# Nanobody substitutions against a viral DUF7336 protein

A proline in a surface loop marks the site examined here, on a DUF7336 domain-containing protein from a viral metagenome. The binder is a 112-residue nanobody, numbered sequentially along its chain rather than by an antibody scheme. All structures and effects come from computational prediction, and real binding may differ.

Target sequence: MAMVYLLVTGEYSDYSVKGVCSTKERAEALVKEYCELRVEEMELNGIPCPPKGYHCFCVGMRLSSGVVDYHERCDRGETPEFDVGPNRIVWTGFARDTRHAIKITNEKRIQELARRDLQGADKLEHF

Starting nanobody: EVQLVESGGGLVQAGGSLRLSCVASGITSGLDNVAWYRQPPGNERDWVATIKGDRKHYADSVKGRFTVSRDNAKNTLYLQMNSLEPEDTATYYCWDNKRKIWGQGTLVTVSS

Here is the predicted structure of the unmutated complex.
Amino acid sequence: MAMVYLLVTGEYSDYSVKGVCSTKERAEALVKEYCELRVEEMELNGIPCPPKGYHCFCVGMRLSSGVVDYHERCDRGETPEFDVGPNRIVWTGFARDTRHAIKITNEKRIQELARRDLQGADKLEHF
Amino acid sequence: EVQLVESGGGLVQAGGSLRLSCVASGITSGLDNVAWYRQPPGNERDWVATIKGDRKHYADSVKGRFTVSRDNAKNTLYLQMNSLEPEDTATYYCWDNKRKIWGQGTLVTVSS
């Protein structure tokens, strides 16, 4: 099976594919120029799979309170992502079970509140 | 510049239906990752429904009664609201997550 080499950053909701190379040597050369990149191997025409024991989840959570307003197992082939809404977040990614997915989402919620500075979580709701 | 304008709100009896529209102007790339929120009197804005790509998600309180949809030829987001209850009374807002903008809101009042 032919392999491709993904240039990626981040994990879970921060995961992002920055490029694709046809050879490992070219991918490794580009990683040398960009300190946050790493190489992942994938079969050409393969379907992305979660790690063993993991499944894809989608969790919506209110920023101010951490209340989960929905969660579900996602369809196959979805890529990890993290959406920041006006007063909620949505995390899609790989987790062992629902409880683990909610924990990851709450960690991202806390990081987002901190990013808005130490007191400004409500500012995104203003015009 | 981009603006969102909601319409279709009004007074309706419990059990009735309404269809809200949110028309986007000043956009060139269409609507994606757009949502409806609602603000009941004296409360915070609560998430109602989202459409992103082919995916639609709903708050538990409206599942089975509300349907979100989109017509990209008209740059319009819709919310079909059926089996309305007094608890659905709120100002309804559309939200474009890419552009981080709100519409002005449209009032829905459900009487018993």

In the starting model, the binder's Tyr37, Trp95 and Trp102 surround that proline, the target's Pro86. Binder Trp47 lies against target Asp69, Tyr70 and Arg88, while basic side chains from CDR2 meet the target's Glu78, Glu81 and Asp83. Each trial alters the binder and is compared with the reference, the best design up to that point.

## 1. H57N and W95V

His57 in CDR2 rests against the target's Tyr70, and Trp95 in CDR3 against its Pro86. Replacing both is predicted to weaken binding sharply, and no reliable pose emerges. Aromatic rings pack well against proline, so the much smaller valine may leave Pro86 poorly covered, although the histidine substitution could also contribute.

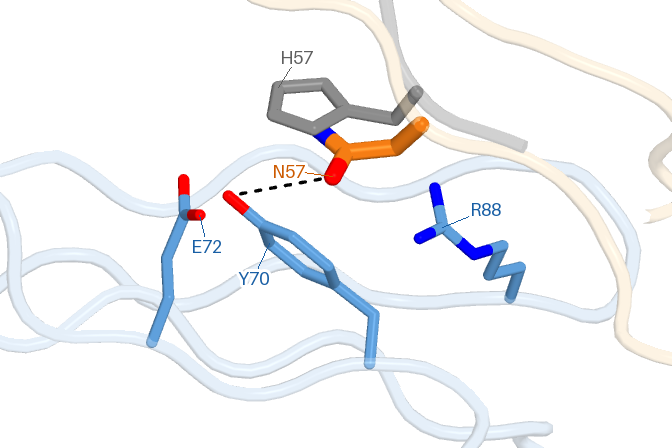
H57N near target Tyr70, Glu72 and Arg88, with the old side chain gray, the new one orange and target residues blue. Dashes in these pictures mark polar contacts in a single prediction; the text goes by what most predictions agree on, which may be fewer bonds.

## 2. R55K and H57Q

Both positions lie in CDR2, where Arg55 forms a salt bridge with target Glu78 and His57 contacts target Tyr70. The pair is predicted to strengthen binding and becomes the reference. Lys55 bridges to both Glu72 and Glu78, and Gln57 keeps the Tyr70 contact. In the framework, Glu44 gains a salt bridge and Arg45 a backbone hydrogen bond, both to target Arg62. The added polar contacts may explain the gain, but neither substitution can be credited alone.

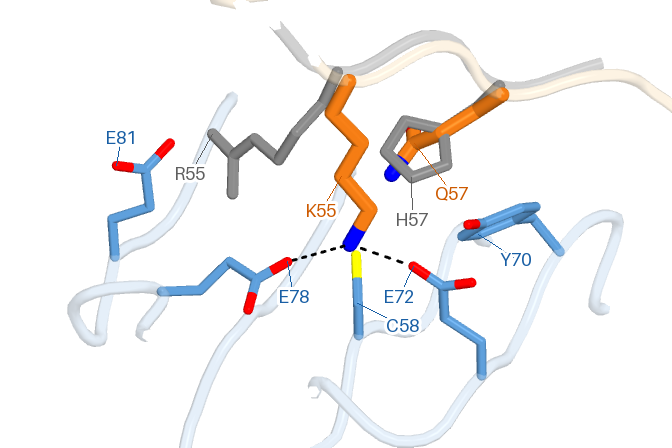
R55K and H57Q with target Tyr70, Glu72, Glu78 and Glu81.

## 3. D54V, Y58G and N97R

In CDR2, Asp54 pairs with target Arg76 and Tyr58 grazes target Tyr70. Asn97 in CDR3 lies lightly against the target stretch from Asp83 to Pro86. The combination is predicted to be severely damaging, leaving no dependable placement of the binder. A lost salt bridge, a backbone loosened by glycine and crowding by the long arginine are all possible causes.

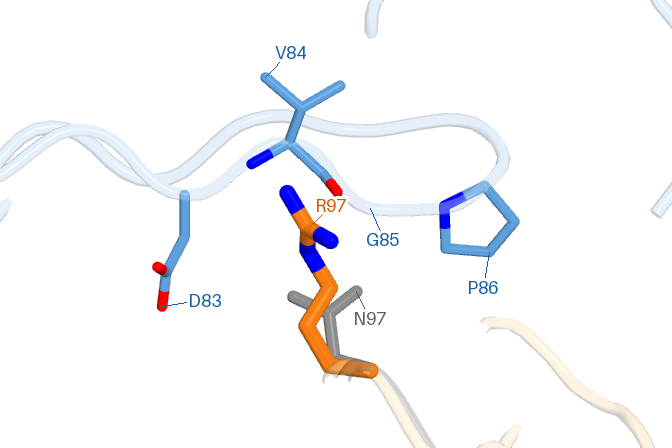
N97R beside target Asp83, Val84, Gly85 and Pro86.

## 4. K100R

Lys100 in CDR3 donates a hydrogen bond to the backbone of target Val84. Arginine here is predicted to stabilize the complex and is carried forward. It bonds to the backbones of both Val84 and Gly85, probably because its broad guanidinium group can serve neighboring carbonyls at once. This appears to outweigh its proximity to the like charge of target Arg116.

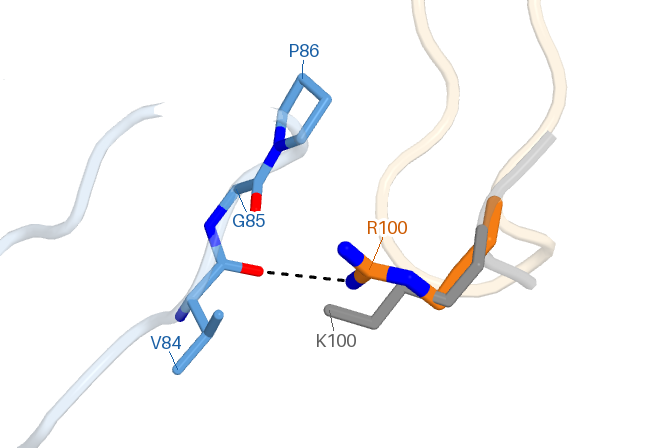
K100R beside target Val84, Gly85 and Pro86.

## 5. S29N, K52D and K98R

Lys52 in CDR2 forms salt bridges with target Glu81 and Asp83, whereas Ser29 in CDR1 and Lys98 in CDR3 have no lasting target contact. Together the substitutions are predicted to destabilize the complex greatly. None of the new residues holds a contact, and the binder's Asn33 loses its hydrogen bond to Asp83. Binder Glu44 and Asp60 find new partners, but these do not compensate. The charge reversal is the likeliest cause, since it places a carboxylate by two acidic target residues.

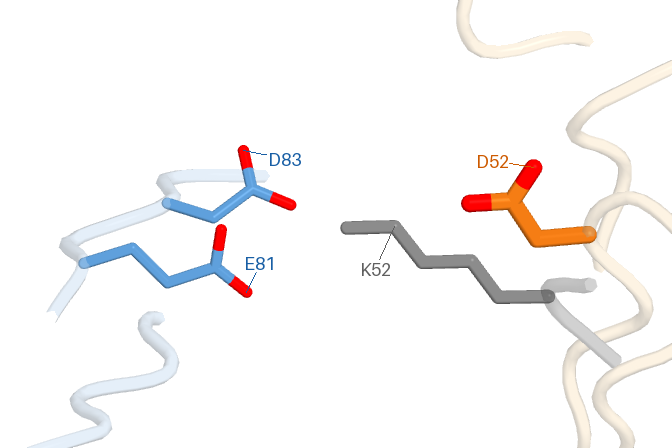
K52D with target Glu81 and Asp83.

## 6. S29G, D32K and N97Y

Ser29 and Asp32 in CDR1 make no consistent contact. In the current reference, Asn97 hydrogen-bonds to target Asp83 and the Val84 backbone. A large loss of binding is predicted for this set, and the model cannot settle on a pose. Tyrosine may be too bulky to take over the amide's bonds, though the CDR1 substitutions are not ruled out.

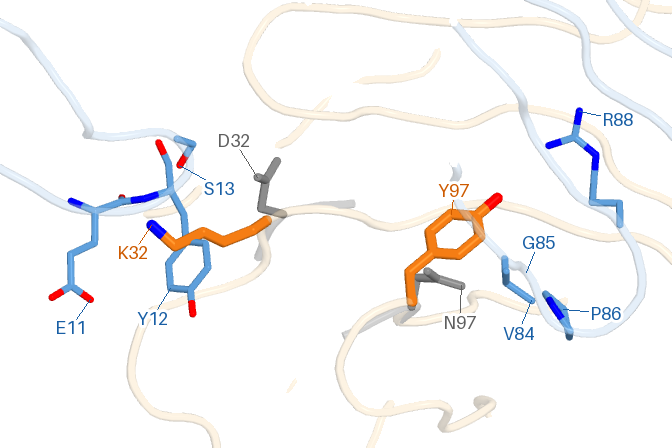
N97Y and D32K with target Glu11 to Ser13, Val84 to Pro86, and Arg88.

## 7. S29M, N33R and K55H

Ser29 has no steady partner, Asn33 in CDR1 hydrogen-bonds to target Asp83, and Lys55 pairs with target Glu72 and Glu78. This variant is predicted to weaken binding greatly and yields no credible pose. Histidine is shorter than lysine and mostly uncharged, so it probably cannot maintain both salt bridges. Arginine may also be too long for position 33, despite a charge that complements Asp83.

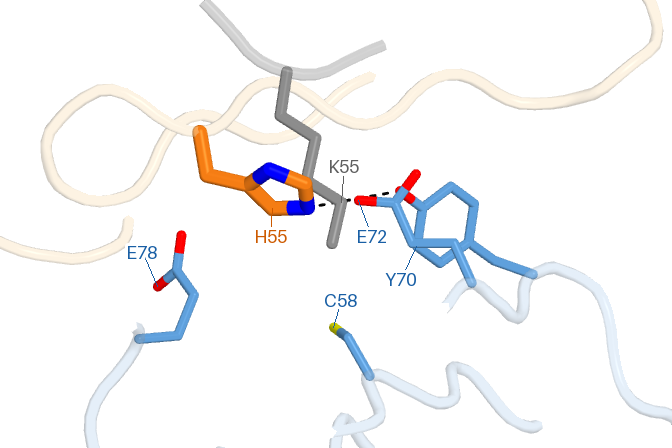
K55H with target Cys58, Tyr70, Glu72 and Glu78.

## 8. D32G, K55V and R100K

Asp32 makes no regular contact, Lys55 engages the two target glutamates, and Arg100 holds the target backbone at Val84 and Gly85. The complex is predicted to be strongly destabilized. The binder shifts, none of the three new residues keeps a contact, and its Tyr37 no longer packs against target Pro86 and Arg88. Giving up two separate polar anchors together plausibly allows this movement.

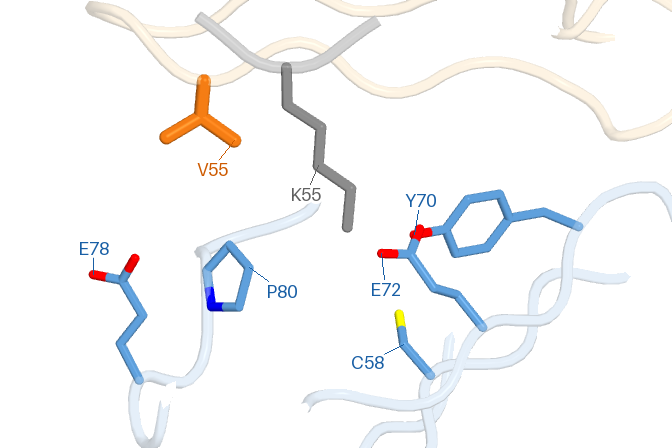
K55V with target Tyr70, Glu72, Glu78 and Pro80.

## 9. D54R, A59P and K98R

In the current reference, Asp54 and Lys98 have no persistent target contact, and Ala59 in CDR2 only brushes target Asp69. The three substitutions are predicted to be advantageous, and the variant becomes the reference. Neither arginine gains a steady partner and Pro59 still only brushes Asp69, so their contacts do not explain the result. Extra positive charge near an acidic surface, or a stiffer backbone at the proline, might help.

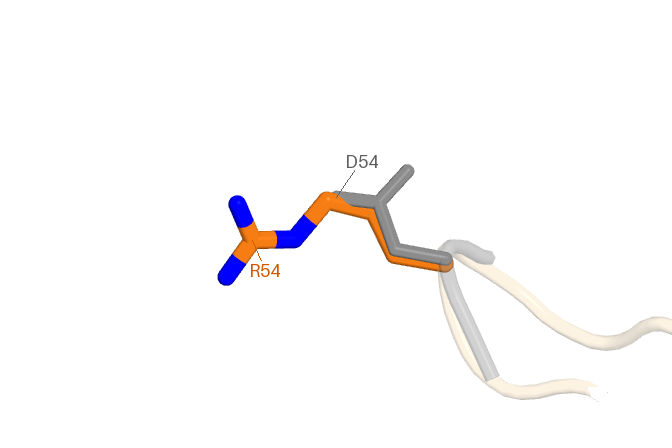
D54R, with no target residue close enough to be drawn.

## 10. N33Y and R100N

Asn33 bonds to target Asp83. Arg100 bonds to the Val84 and Gly85 backbones and, in this reference, also forms a salt bridge with target Glu125. Changing both is predicted to be highly damaging. Tyr33 packs against Asp83 without the hydrogen bond, Asn100 loses touch with the target, and the binder's Asn97 lets go of Val84. Thinning this hydrogen-bond network likely costs more than a new contact between binder Trp95 and target Gly85 returns.

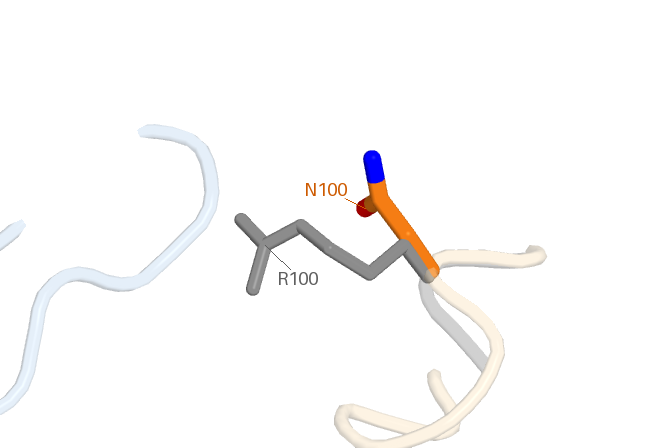
R100N, with no target residue near enough to be shown.

## 11. R100K

This trial returns position 100 alone to lysine, replacing the arginine that contacts target Val84, Gly85 and Glu125. The reversal is predicted to weaken binding. Lys100 retains only the Val84 hydrogen bond. Together with trial 4, this suggests that positive charge is not sufficient and that arginine's reach and multiple donors matter.

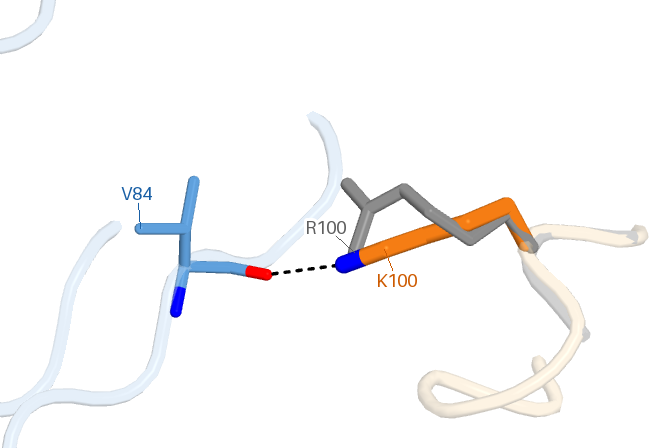
R100K beside target Val84.

## 12. Y58P

Tyr58 has only a marginal contact with target Tyr70. Proline in its place is predicted to destabilize the complex. The marginal contact persists, and the binder's Arg54 even gains contacts with target Tyr15 and Glu40, so the contacts do not account for the decline. A second proline directly before Pro59 may strain the binder's backbone.

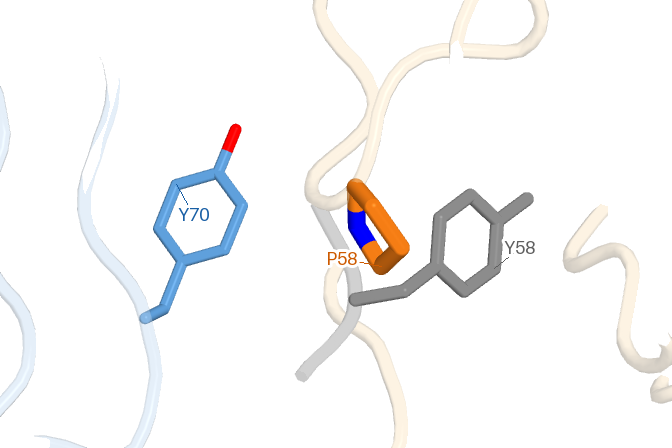
Y58P beside target Tyr70.

## 13. N33S, Y58S and N97L

Asn33 and Asn97 hydrogen-bond to target Asp83 and the Val84 backbone, respectively, while Tyr58 skims target Tyr70. Binding is predicted to weaken drastically, with no trustworthy pose. Serine may be too short to reach Asp83, and leucine has no side-chain donor, but their effects cannot be separated here.

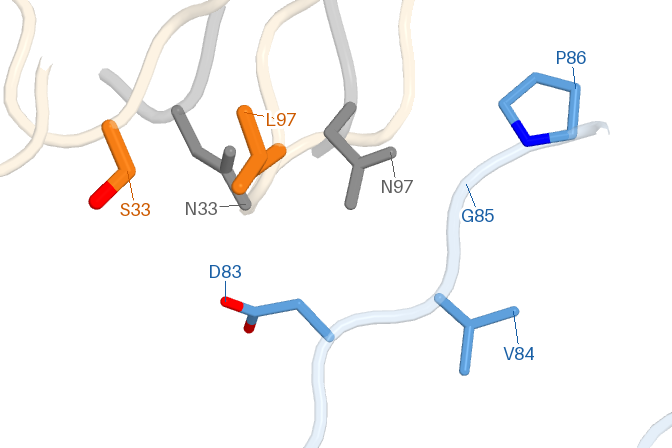
N97L and N33S with target Asp83, Val84, Gly85 and Pro86.

## 14. N97L

Leucine now replaces Asn97, a partner of the target's Val84 backbone, with no other change. On its own it is predicted to be severely damaging, and the pose is again unresolved. This substitution is therefore enough to produce a loss like that in trial 13. Leucine resembles asparagine in shape, which points to the polar amide as the important feature.

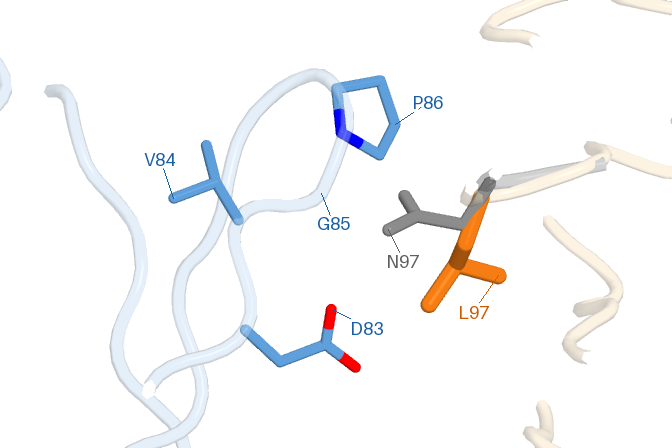
N97L beside target Asp83, Val84, Gly85 and Pro86.

## 15. N97F

Phenylalanine replaces the same asparagine that bonds to target Val84. The ring is predicted to destabilize the complex heavily, and no convincing pose is found. Although Pro86 is nearby, this position seems to need a compact hydrogen-bond donor rather than more hydrophobic surface.

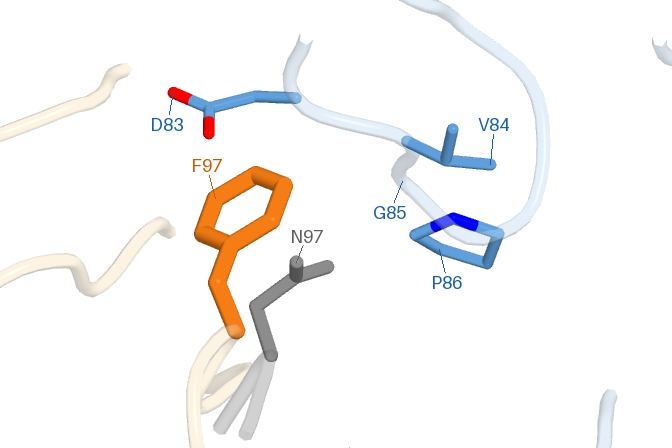
N97F beside target Asp83, Val84, Gly85 and Pro86.

## 16. R100H

Histidine replaces Arg100, which links target Val84, Gly85 and Glu125. Weaker binding is predicted. His100 makes no sustained contact, probably because, like asparagine in trial 10, it is too short to reach these partners. It also lacks a dependable positive charge for Glu125.

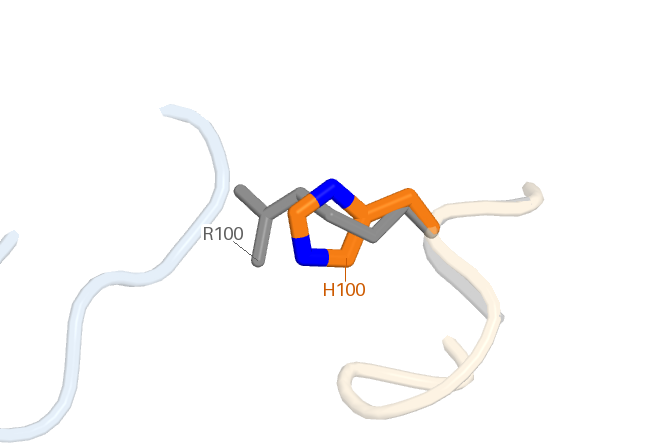
R100H, with no target residue within drawing range.

## 17. K55R and N97D

Lys55 pairs with target Glu72 and Glu78, and Asn97 bonds to the target's Val84 backbone. The two substitutions are predicted to weaken binding. Arg55 preserves both salt bridges, but Asp97 only grazes Val84 and Gly85, and the binder's Asn33 loses its bond to Asp83. Aspartate is the more likely cause, since it cannot donate a side-chain hydrogen bond and brings negative charge near Asp83.

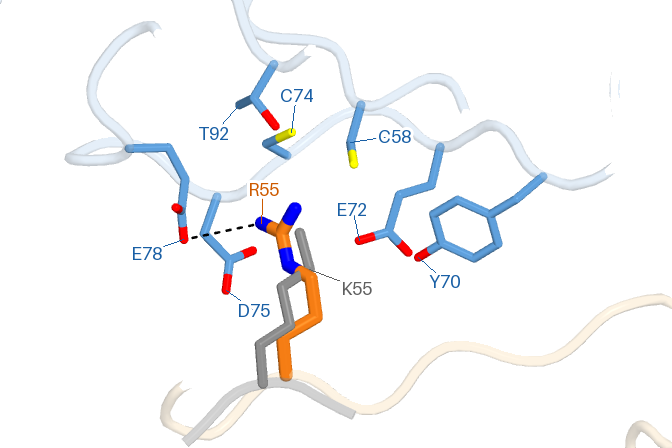
K55R with target Tyr70, Glu72, Asp75 and Glu78.

## 18. N33W, N97E and R100I

Asn33, Asn97 and Arg100 all hydrogen-bond to the target segment from Asp83 to Gly85. Replacing all three is predicted to be very damaging, and the binder has no well-defined pose. Bulky tryptophan, acidic glutamate and nonpolar isoleucine probably dismantle this network, though their individual shares are unknown.

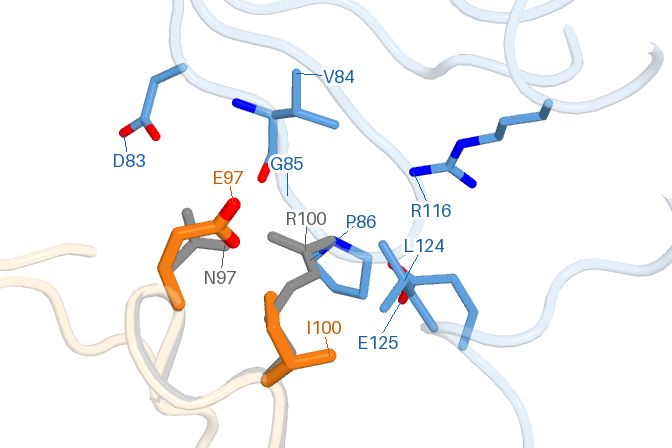
R100I and N97E with target Asp83 to Pro86, Arg116, Leu124 and Glu125.

## What the predictions favor

The best design is the reference from trial 9, carrying D54R, R55K, H57Q, A59P, K98R and K100R. Its interface is modelled with confidence, and it is predicted to bind far better than the starting nanobody.

Final nanobody: EVQLVESGGGLVQAGGSLRLSCVASGITSGLDNVAWYRQPPGNERDWVATIKGRKKQYPDSVKGRFTVSRDNAKNTLYLQMNSLEPEDTATYYCWDNRRRIWGQGTLVTVSS

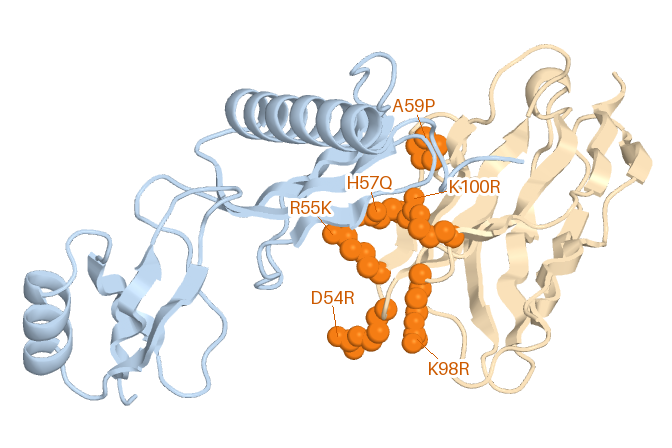
The final complex, with the target pale blue, the binder pale orange and side chains that differ from the start as orange spheres.

The predictions favor hydrogen-bond donors along the target's Asp83 to Gly85 segment. The evidence is clearest for asparagine at binder position 97 and arginine at 100, both tested by single substitutions. Asparagine also appears suitable at 33, although it was changed only in combinations.

The acidic patch of target Glu72, Glu78, Glu81 and Asp83 appears to call for long, positive side chains: lysine at binder position 52, and lysine or possibly arginine at 55. The favored model also keeps binder Tyr37, Trp95 and Trp102 around target Pro86, Trp47 and Gln57 against target Tyr70, and Glu44 and Asp46 paired with target Arg62. Of these positions, only 57 and 95 were varied.

The predictions disfavor hydrophobic or bulky residues at 97, shorter side chains at 100, and proline at 58 next to Pro59. With less certainty, they also argue against acidic residues at 52 or 97, neutral ones at 55, and loss of the aromatic ring at 95.